A threonine on one strand of the target stood out in this site, because a helix, a loop and a second helix of the starting binder all converged on it. The target was the flagellar assembly protein FliW from Algihabitans, possibly one domain of it, and the binder was a helical minibinder of 82 residues.

Target sequence: MSTTAHALAETAPDQESVAPRTLVETRFGTFAFDANNSLLMPSGPLGFASYRQFGLANLPDPQLAAFKLLQSLDDIDVSFVLTPLELHPGLIDPLDIEAGAKAVGLNPTNLETLLIVTARSSPEGTSLSINLRAPILIDFESRTARQVVLGNPHYAVRHPITVAQDR

Starting binder: MSERAEEILDRMEEVFRKYGGGNEEMARNFMRRFRRLVESGNKRRLESFYDAFKLIVLLMFGNSEDIEFLFSLFERFLEELR

This is the structural model for those sequences.
């Protein structure tokens, strides 16, 4: 016990390792989820109302730094790729986000807004879009999220984006 | 495994080598999952895999003629499983 002060300071990591991690083999690879990156969606995503337990993770590649994975913990085939609204400035009026948050009982002062990203194939090619009409609002204090349909019909469900950097 | 499935694997690897700057782990993970799903014969799971693959490739690399060609090979392969 000759290094007691130093040894006592090293006991803190044991508390951080108490919670078990679950590996999920998703459509996008294998991810670890635990209480620190899990979310409750009380009403589920639109069209997926029975799916309420989710994990939220960063995608591991630096080229994917603008995106997050929202993964169902109930069904490995149910997942969504999201991008933070803050990386797409000027697309949604903050007052419309605030109104949407209040309509579903969320406190607007502590939310992060994320947008679902989709790919669509057509004869002209394959393109990307984000859903501006139905963002996902996340309260990280309560670890809850809701997908909200905004009242303003101007917001497109399939707003085109180009996300690749020059190579 | 069929010739078309092997061609898809070769082109998946080539796309990640050309555009991914050596991100070999992600490429290997997609290729491994593709092999398993083809061998299982489960078309629905393979379509779900393709949706995820298509999205990731576009998000990482954007679109190009060789990427769109890979998508067309994949889609034709899926149609043949009907």
């Amino acid at each position: 016990m000759s290094t007691t002060a130093h040894a006592l300071a090293e006991t803190a990591p044991d508390q951080e390792s108490v919670a078990p991690r679950t590996l999920v083999e998703t459509r996008f690879g294998t991810f670890a989820f635990d209480a620190n990156n899990s979310l409750l969606m009380p009403s589920g995503p639109l069209g997926f109302a029975s799916y309420r337990q989710f994990g939220l993770a960063n995608l591991p590649d630096p080229q994917l730094a603008a995106f997050k994975l929202l993964q169902s913990l109930d069904d490995i085939d149910v997942s969504f790729v999201l991008t933070p609204l803050e990386l797409h400035p000027g697309l949604i009026d903050p007052l419309d986000i605030e109104a949407g948050a209040k309509a579903v009982g969320l406190n607007p002062t502590n939310l992060e807004t994320l947008l679902i990203v989709t790919a669509r194939s057509s004869p002209e090619g394959t393109s990307l879009s984000i859903n501006l009409r139905a963002p996902i609002l996340i309260d990280f204090e309560s670890r809850t999220a809701r997908q909200v349909v905004l009242g303003n019909p101007h917001y497109a469900v399939r707003h085109p984006i180009t996300v690749a950097q020059d190579r | 495994m069929s010739e078309r499935a092997e061609e898809i694997l070769d082109r998946m690897e080539e796309v990640f080598r050309k555009y991914g700057g050596g991100n070999e782990e992600m490429a290997r993970n997609f290729m491994r999952r593709f092999r398993r799903l083809v061998e299982s014969g489960n078309k629905r799971r393979l379509e779900s895999f393709y949706d995820a693959f298509k999205l990731i490739v576009l998000l990482m690399f954007g679109n190009s003629e060789d990427i769109e060609f890979l998508f067309s090979l994949f889609e034709r392969f899926l149609e043949e499983l009907r």

All structures here were modeled, so every effect on binding was a prediction rather than a measurement.

That threonine was Thr126. The binder's helix 3 ran past it and covered nonpolar target residues including Phe28, Leu64, Phe67 and Leu128. Each mutant was made from, and compared with, the best design so far, called the working design.

## Ala52 to Gly

The binder's Ala52, in helix 3, rested against target Arg27 and Phe28. Changing it to Gly was predicted to be harmful. Glycine hardly reached either residue, so the lost methyl group probably mattered, as may glycine's tendency to loosen a helix.

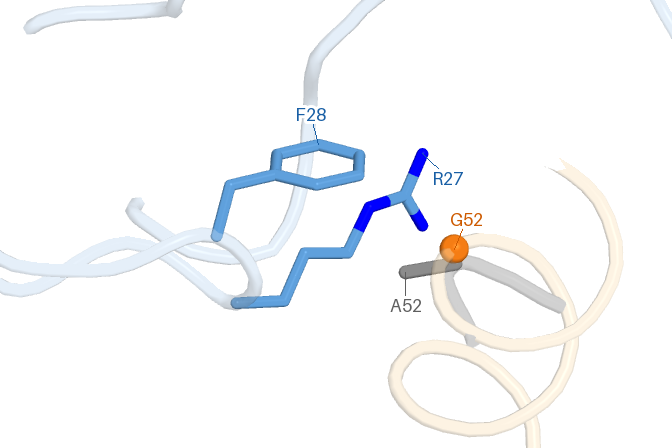
Ala52 to Gly beside target Arg27 and Phe28, with the old side chain gray, the new residue orange and the target's residues blue. The close-ups each come from a single predicted structure, whose polar contacts are dashed; the text goes by what most predictions agree on, which may be fewer bonds.

## Leu58 to Gln

Further along helix 3, Leu58 lay against target Thr126 and Leu128. Gln was predicted to be tolerated, with no clear gain, and Leu stayed. Glutamine touched the same residues, suggesting that its methylene groups could stand in for leucine.

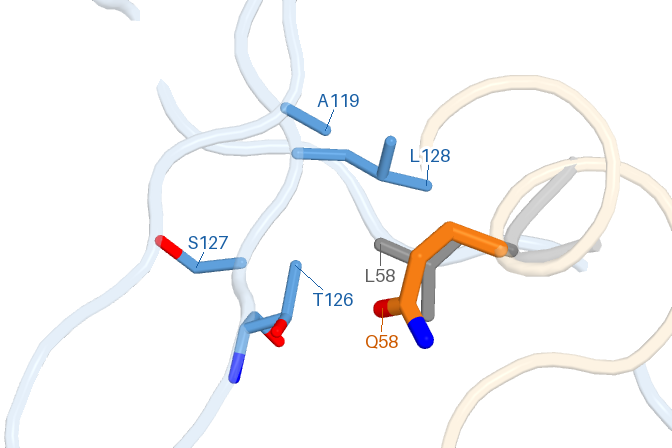
Leu58 to Gln, with target Ala119, Thr126, Ser127 and Leu128.

## Leu58 to Met

The same leucine over target Thr126 and Leu128 was next changed to Met. This mutant was a better predicted binder and became the working design. Methionine kept both contacts and also reached target Ser127, perhaps because a flexible, nonpolar chain could follow the strand more closely.

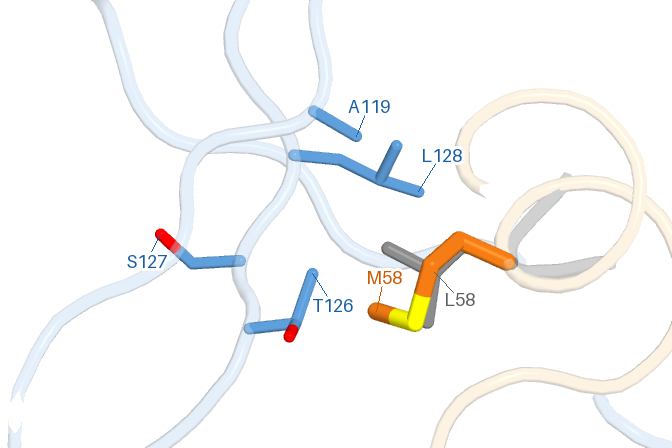
Leu58 to Met, with target Ala119, Thr126, Ser127 and Leu128.

## Ala52 to Gly, alongside Met58

Ala52, still against target Arg27 and Phe28, was changed to Gly in the new working design. The mutation was again expected to reduce affinity. Both contacts faded as before, supporting a role for the methyl group with either residue at binder position 58.

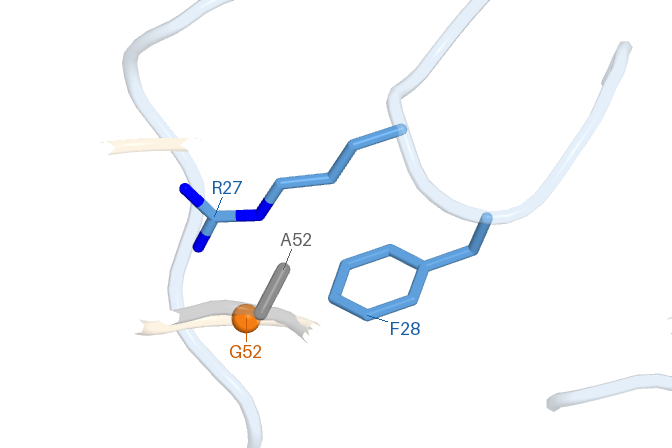
Ala52 to Gly in the Met58 design, with target Arg27 and Phe28.

## Met60 to Leu

Met60 of helix 3 touched target Asp61, Gln63 and Leu64, and its backbone hydrogen-bonded to Gln63. Leu was predicted to be advantageous and was carried forward with Met58.

Leucine kept the hydrogen bond and the packing against Asp61 and Leu64. Elsewhere, binder Phe30 settled onto target Arg27 and Phe28, while binder Arg36 lost its salt bridge to target Glu25. A compact, helix-favoring side chain may have seated the binder better, though the local contacts did not explain the gain.

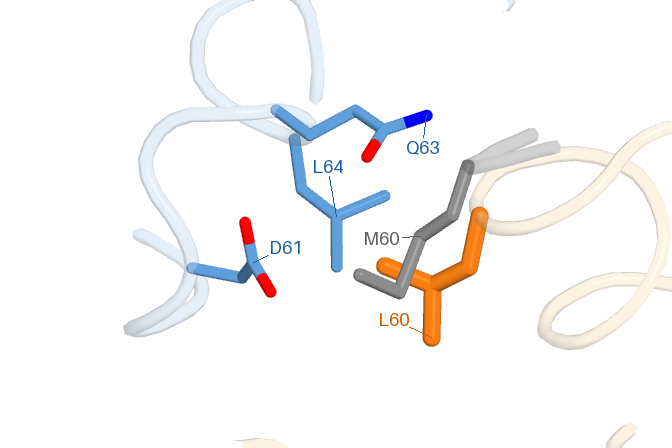
Met60 to Leu, with target Asp61, Gln63 and Leu64.

## Glu68 to Lys

Glu68, in the binder's helix 4, lay against target Gly125 and Thr126 and hydrogen-bonded to the threonine's backbone and side chain. With Lys there, the design was expected to be a far weaker binder. Lysine only grazed target Glu124. Its ammonium group could not accept hydrogen bonds as the carboxylate had, which likely accounted for the loss.

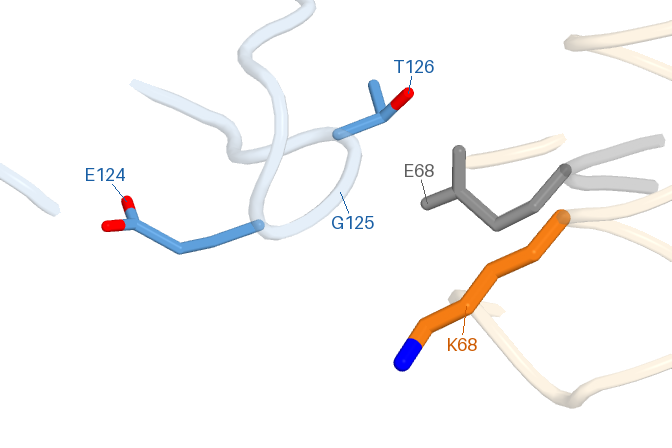
Glu68 to Lys, with target Glu124, Gly125 and Thr126.

## Lys54 to Asn

From helix 3, Lys54 stretched across target Ala119 and Thr126 to hydrogen-bond with Ser121. Asn was predicted to be very damaging. It made no lasting contact with the target, probably being too short to supply either the packing or the hydrogen bond.

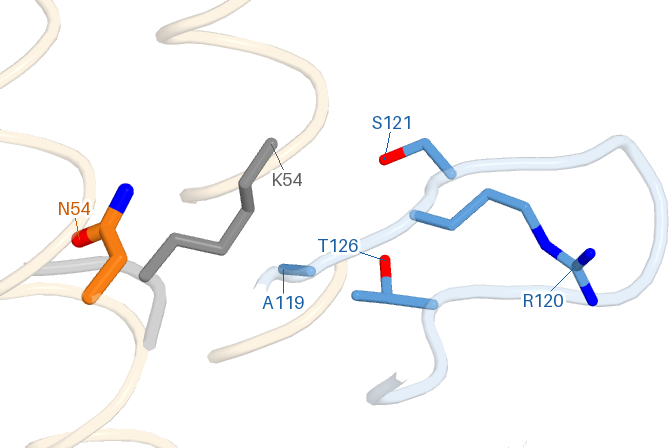
Lys54 to Asn, with target Ala119, Arg120, Ser121 and Thr126.

## Phe61 to Tyr

The binder's Phe61, in helix 3, only brushed target Gln165. The Tyr mutant was a poorer predicted binder. Tyrosine made an equally faint contact with target Arg167, which offered little explanation. Binder Phe30 also left target Arg27 and Phe28, but that contact vanished in several unrelated mutants and was weak evidence of a cause.

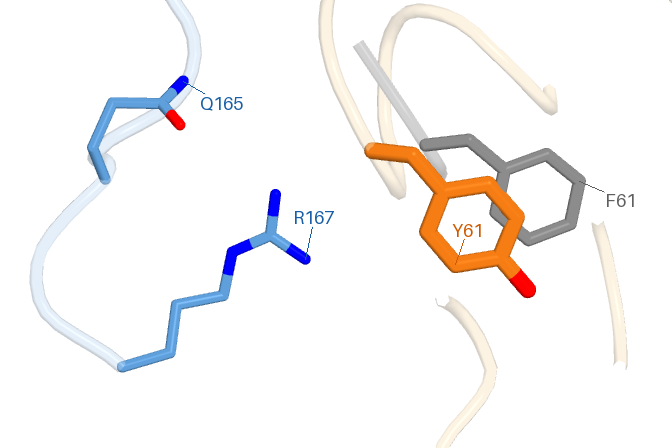
Phe61 to Tyr, with target Gln165 and Arg167.

## Phe30 to Trp

In helix 2, Phe30 leaned on target Arg27 and Phe28. Enlarging it to Trp was predicted to be harmless but brought no clear benefit, so Phe was retained. Tryptophan kept the Phe28 contact and gave up Arg27, while binder Arg33 gained a hydrogen bond to the Arg27 backbone and lost a salt bridge to target Asp77. These exchanges may have roughly canceled.

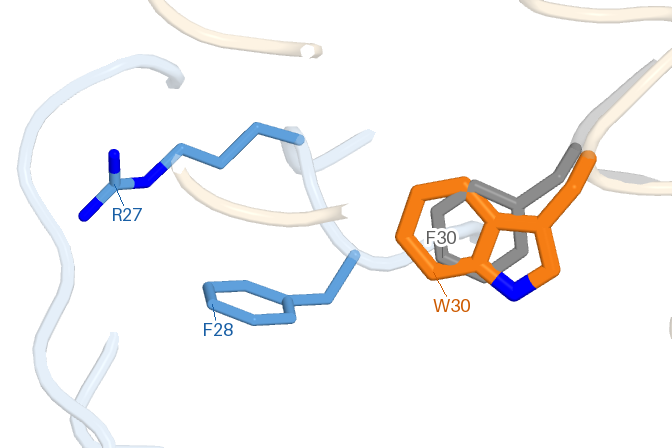
Phe30 to Trp, with target Arg27 and Phe28 and the old binder laid onto the new pose.

## Glu68 to Asn

Glu68, the hydrogen-bonding partner of target Thr126, was now changed to Asn. This was expected to reduce affinity, though less severely than Lys. Asparagine scarcely reached target Gly125 and Thr126. Polarity alone therefore seemed insufficient, and glutamate's length, its charge or both probably mattered.

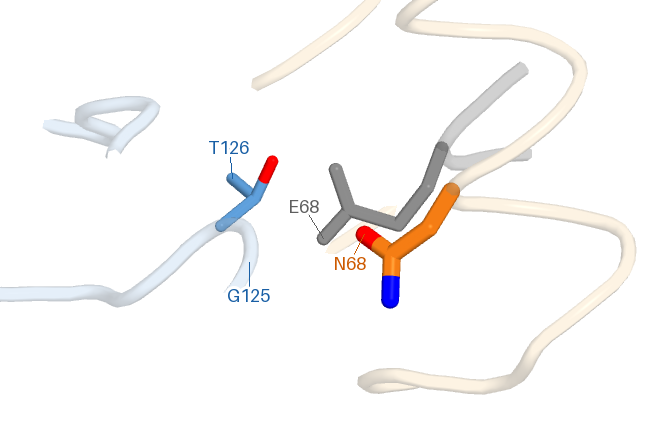
Glu68 to Asn, with target Gly125 and Thr126.

## Glu75 to Leu

Further along helix 4, Glu75 hydrogen-bonded to target Ser121. Replacing it with Leu gave a poorer predicted binder. Leucine found no stable contact with the target, so the mutation apparently gave up a polar interaction with no packing of its own in return.

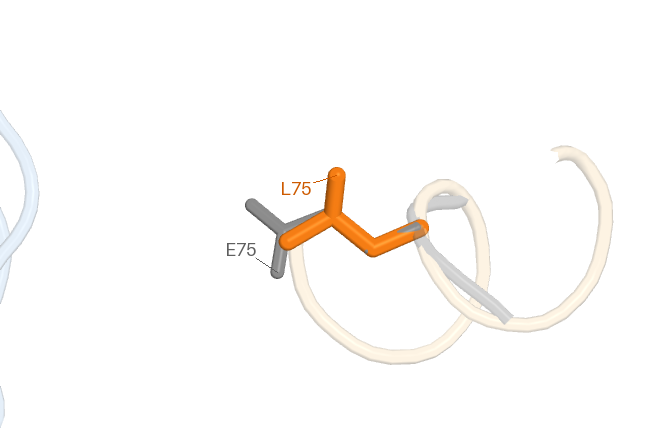
Glu75 to Leu, with the old binder laid onto the new pose and no target residue near enough to draw.

## Leu59 to Val

Leu59 of helix 3 sat among target Leu64, Phe67 and Leu128. The change to Val was predicted to be very harmful. Valine still touched the same residues, so the contacts alone did not explain so large an effect. The shorter side chain may have filled the patch less snugly, and its beta branching generally suits helices less well.

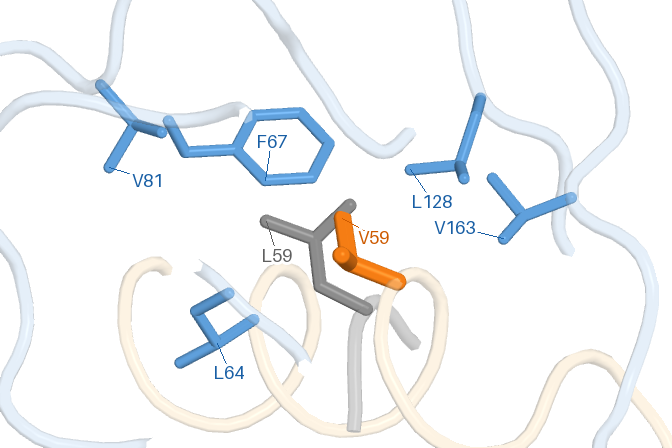
Leu59 to Val, with target Leu64, Phe67, Val81, Leu128 and Val163.

## Met58 to Tyr

In the working design, Met58 lay on target Thr126 and Leu128. The Tyr mutant was expected to be a weaker binder. Tyrosine kept both contacts and added a hydrogen bond to the Thr126 backbone, but binder Asn63 lost its own bond to that backbone, and binder Glu68 stopped packing against the threonine. The rigid ring may have crowded its neighbors where Leu, Gln and Met had fitted.

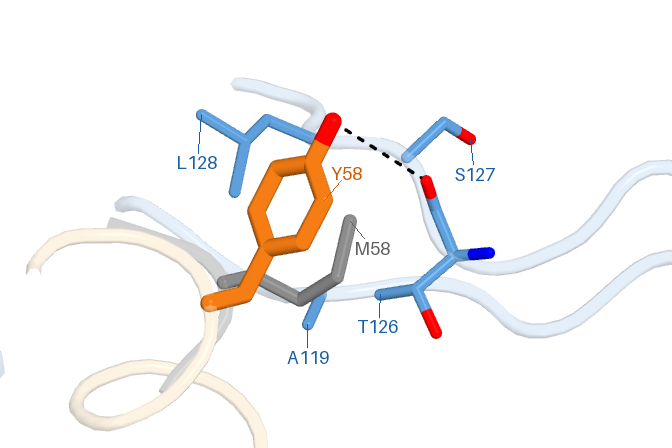
Met58 to Tyr, with target Ala119, Thr126, Ser127 and Leu128.

## Phe30 to Asp

The binder's Phe30, against target Arg27 and Phe28, was changed to Asp. The mutation was predicted to be highly damaging. Aspartate formed a salt bridge with Arg27 but lost the ring's packing, and binder Ile56 parted from target Leu64. Since Trp had been tolerated, this position seemed to favor a broad nonpolar surface over a charge pair.

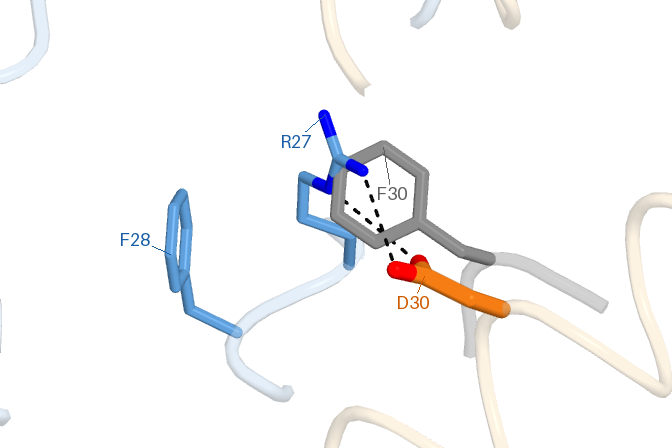
Phe30 to Asp, with target Arg27 and Phe28.

## Lys54 to Glu

Lys54, which touched target Ala119, Ser121 and Thr126, was changed to Glu. This mutant was a far poorer predicted binder. Glutamate held no steady contact, and the binder shifted on the target. Neutral Asn had also fared very badly, so losing lysine's reach and amino group was a likelier common cause than charge reversal alone.

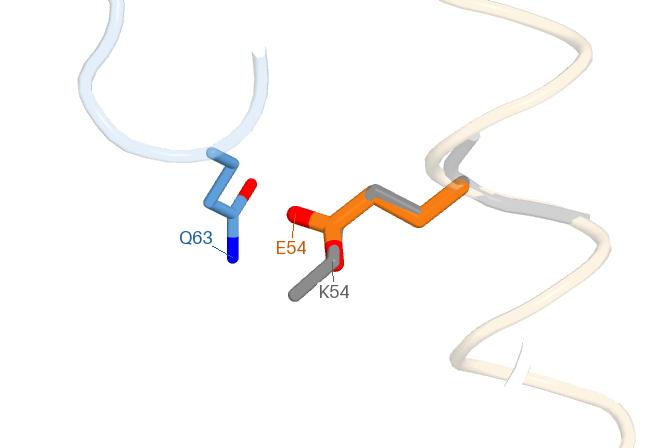
Lys54 to Glu, with target Gln63 and the old binder laid onto the new pose.

## What the predictions favored

The best design carried Leu58 to Met and Met60 to Leu. It was a far better predicted binder than the start, and its interface was modeled with confidence.

Final binder: MSERAEEILDRMEEVFRKYGGGNEEMARNFMRRFRRLVESGNKRRLESFYDAFKLIVMLLFGNSEDIEFLFSLFERFLEELR

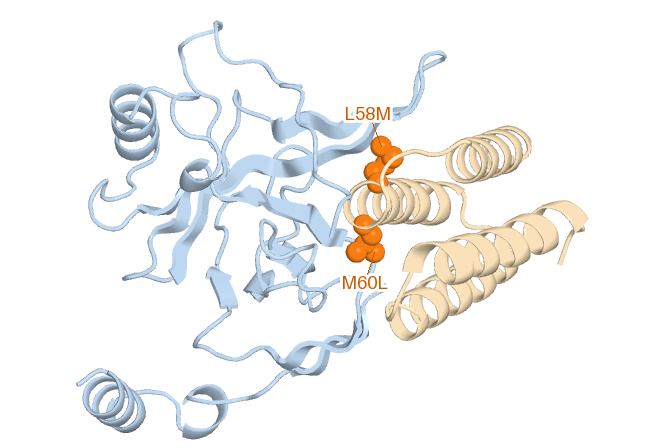
The final complex, with the target pale blue, the binder pale orange and the side chains changed by Leu58 to Met and Met60 to Leu as orange spheres.

Around target Ser121 and Thr126, the predictions favored long, charged binder side chains able to form hydrogen bonds: Lys54 and Glu68 above all, supported by Glu75. Over the nonpolar surface, they favored Leu at binder positions 59 and 60, flexible Met at 58, the methyl group of Ala52 and an aromatic ring at 30. Binder Leu55 and Ile56 also covered this surface but were never varied.

The changes to avoid, by these predictions, were shortening or reversing the charge of binder Lys54 and Glu68, trimming Leu59 to Val or Ala52 to Gly, and placing Leu at 75, Tyr at 58 or 61, or Asp at 30. A new hydrogen bond or salt bridge was not enough to improve predicted binding when it came at the cost of existing contacts.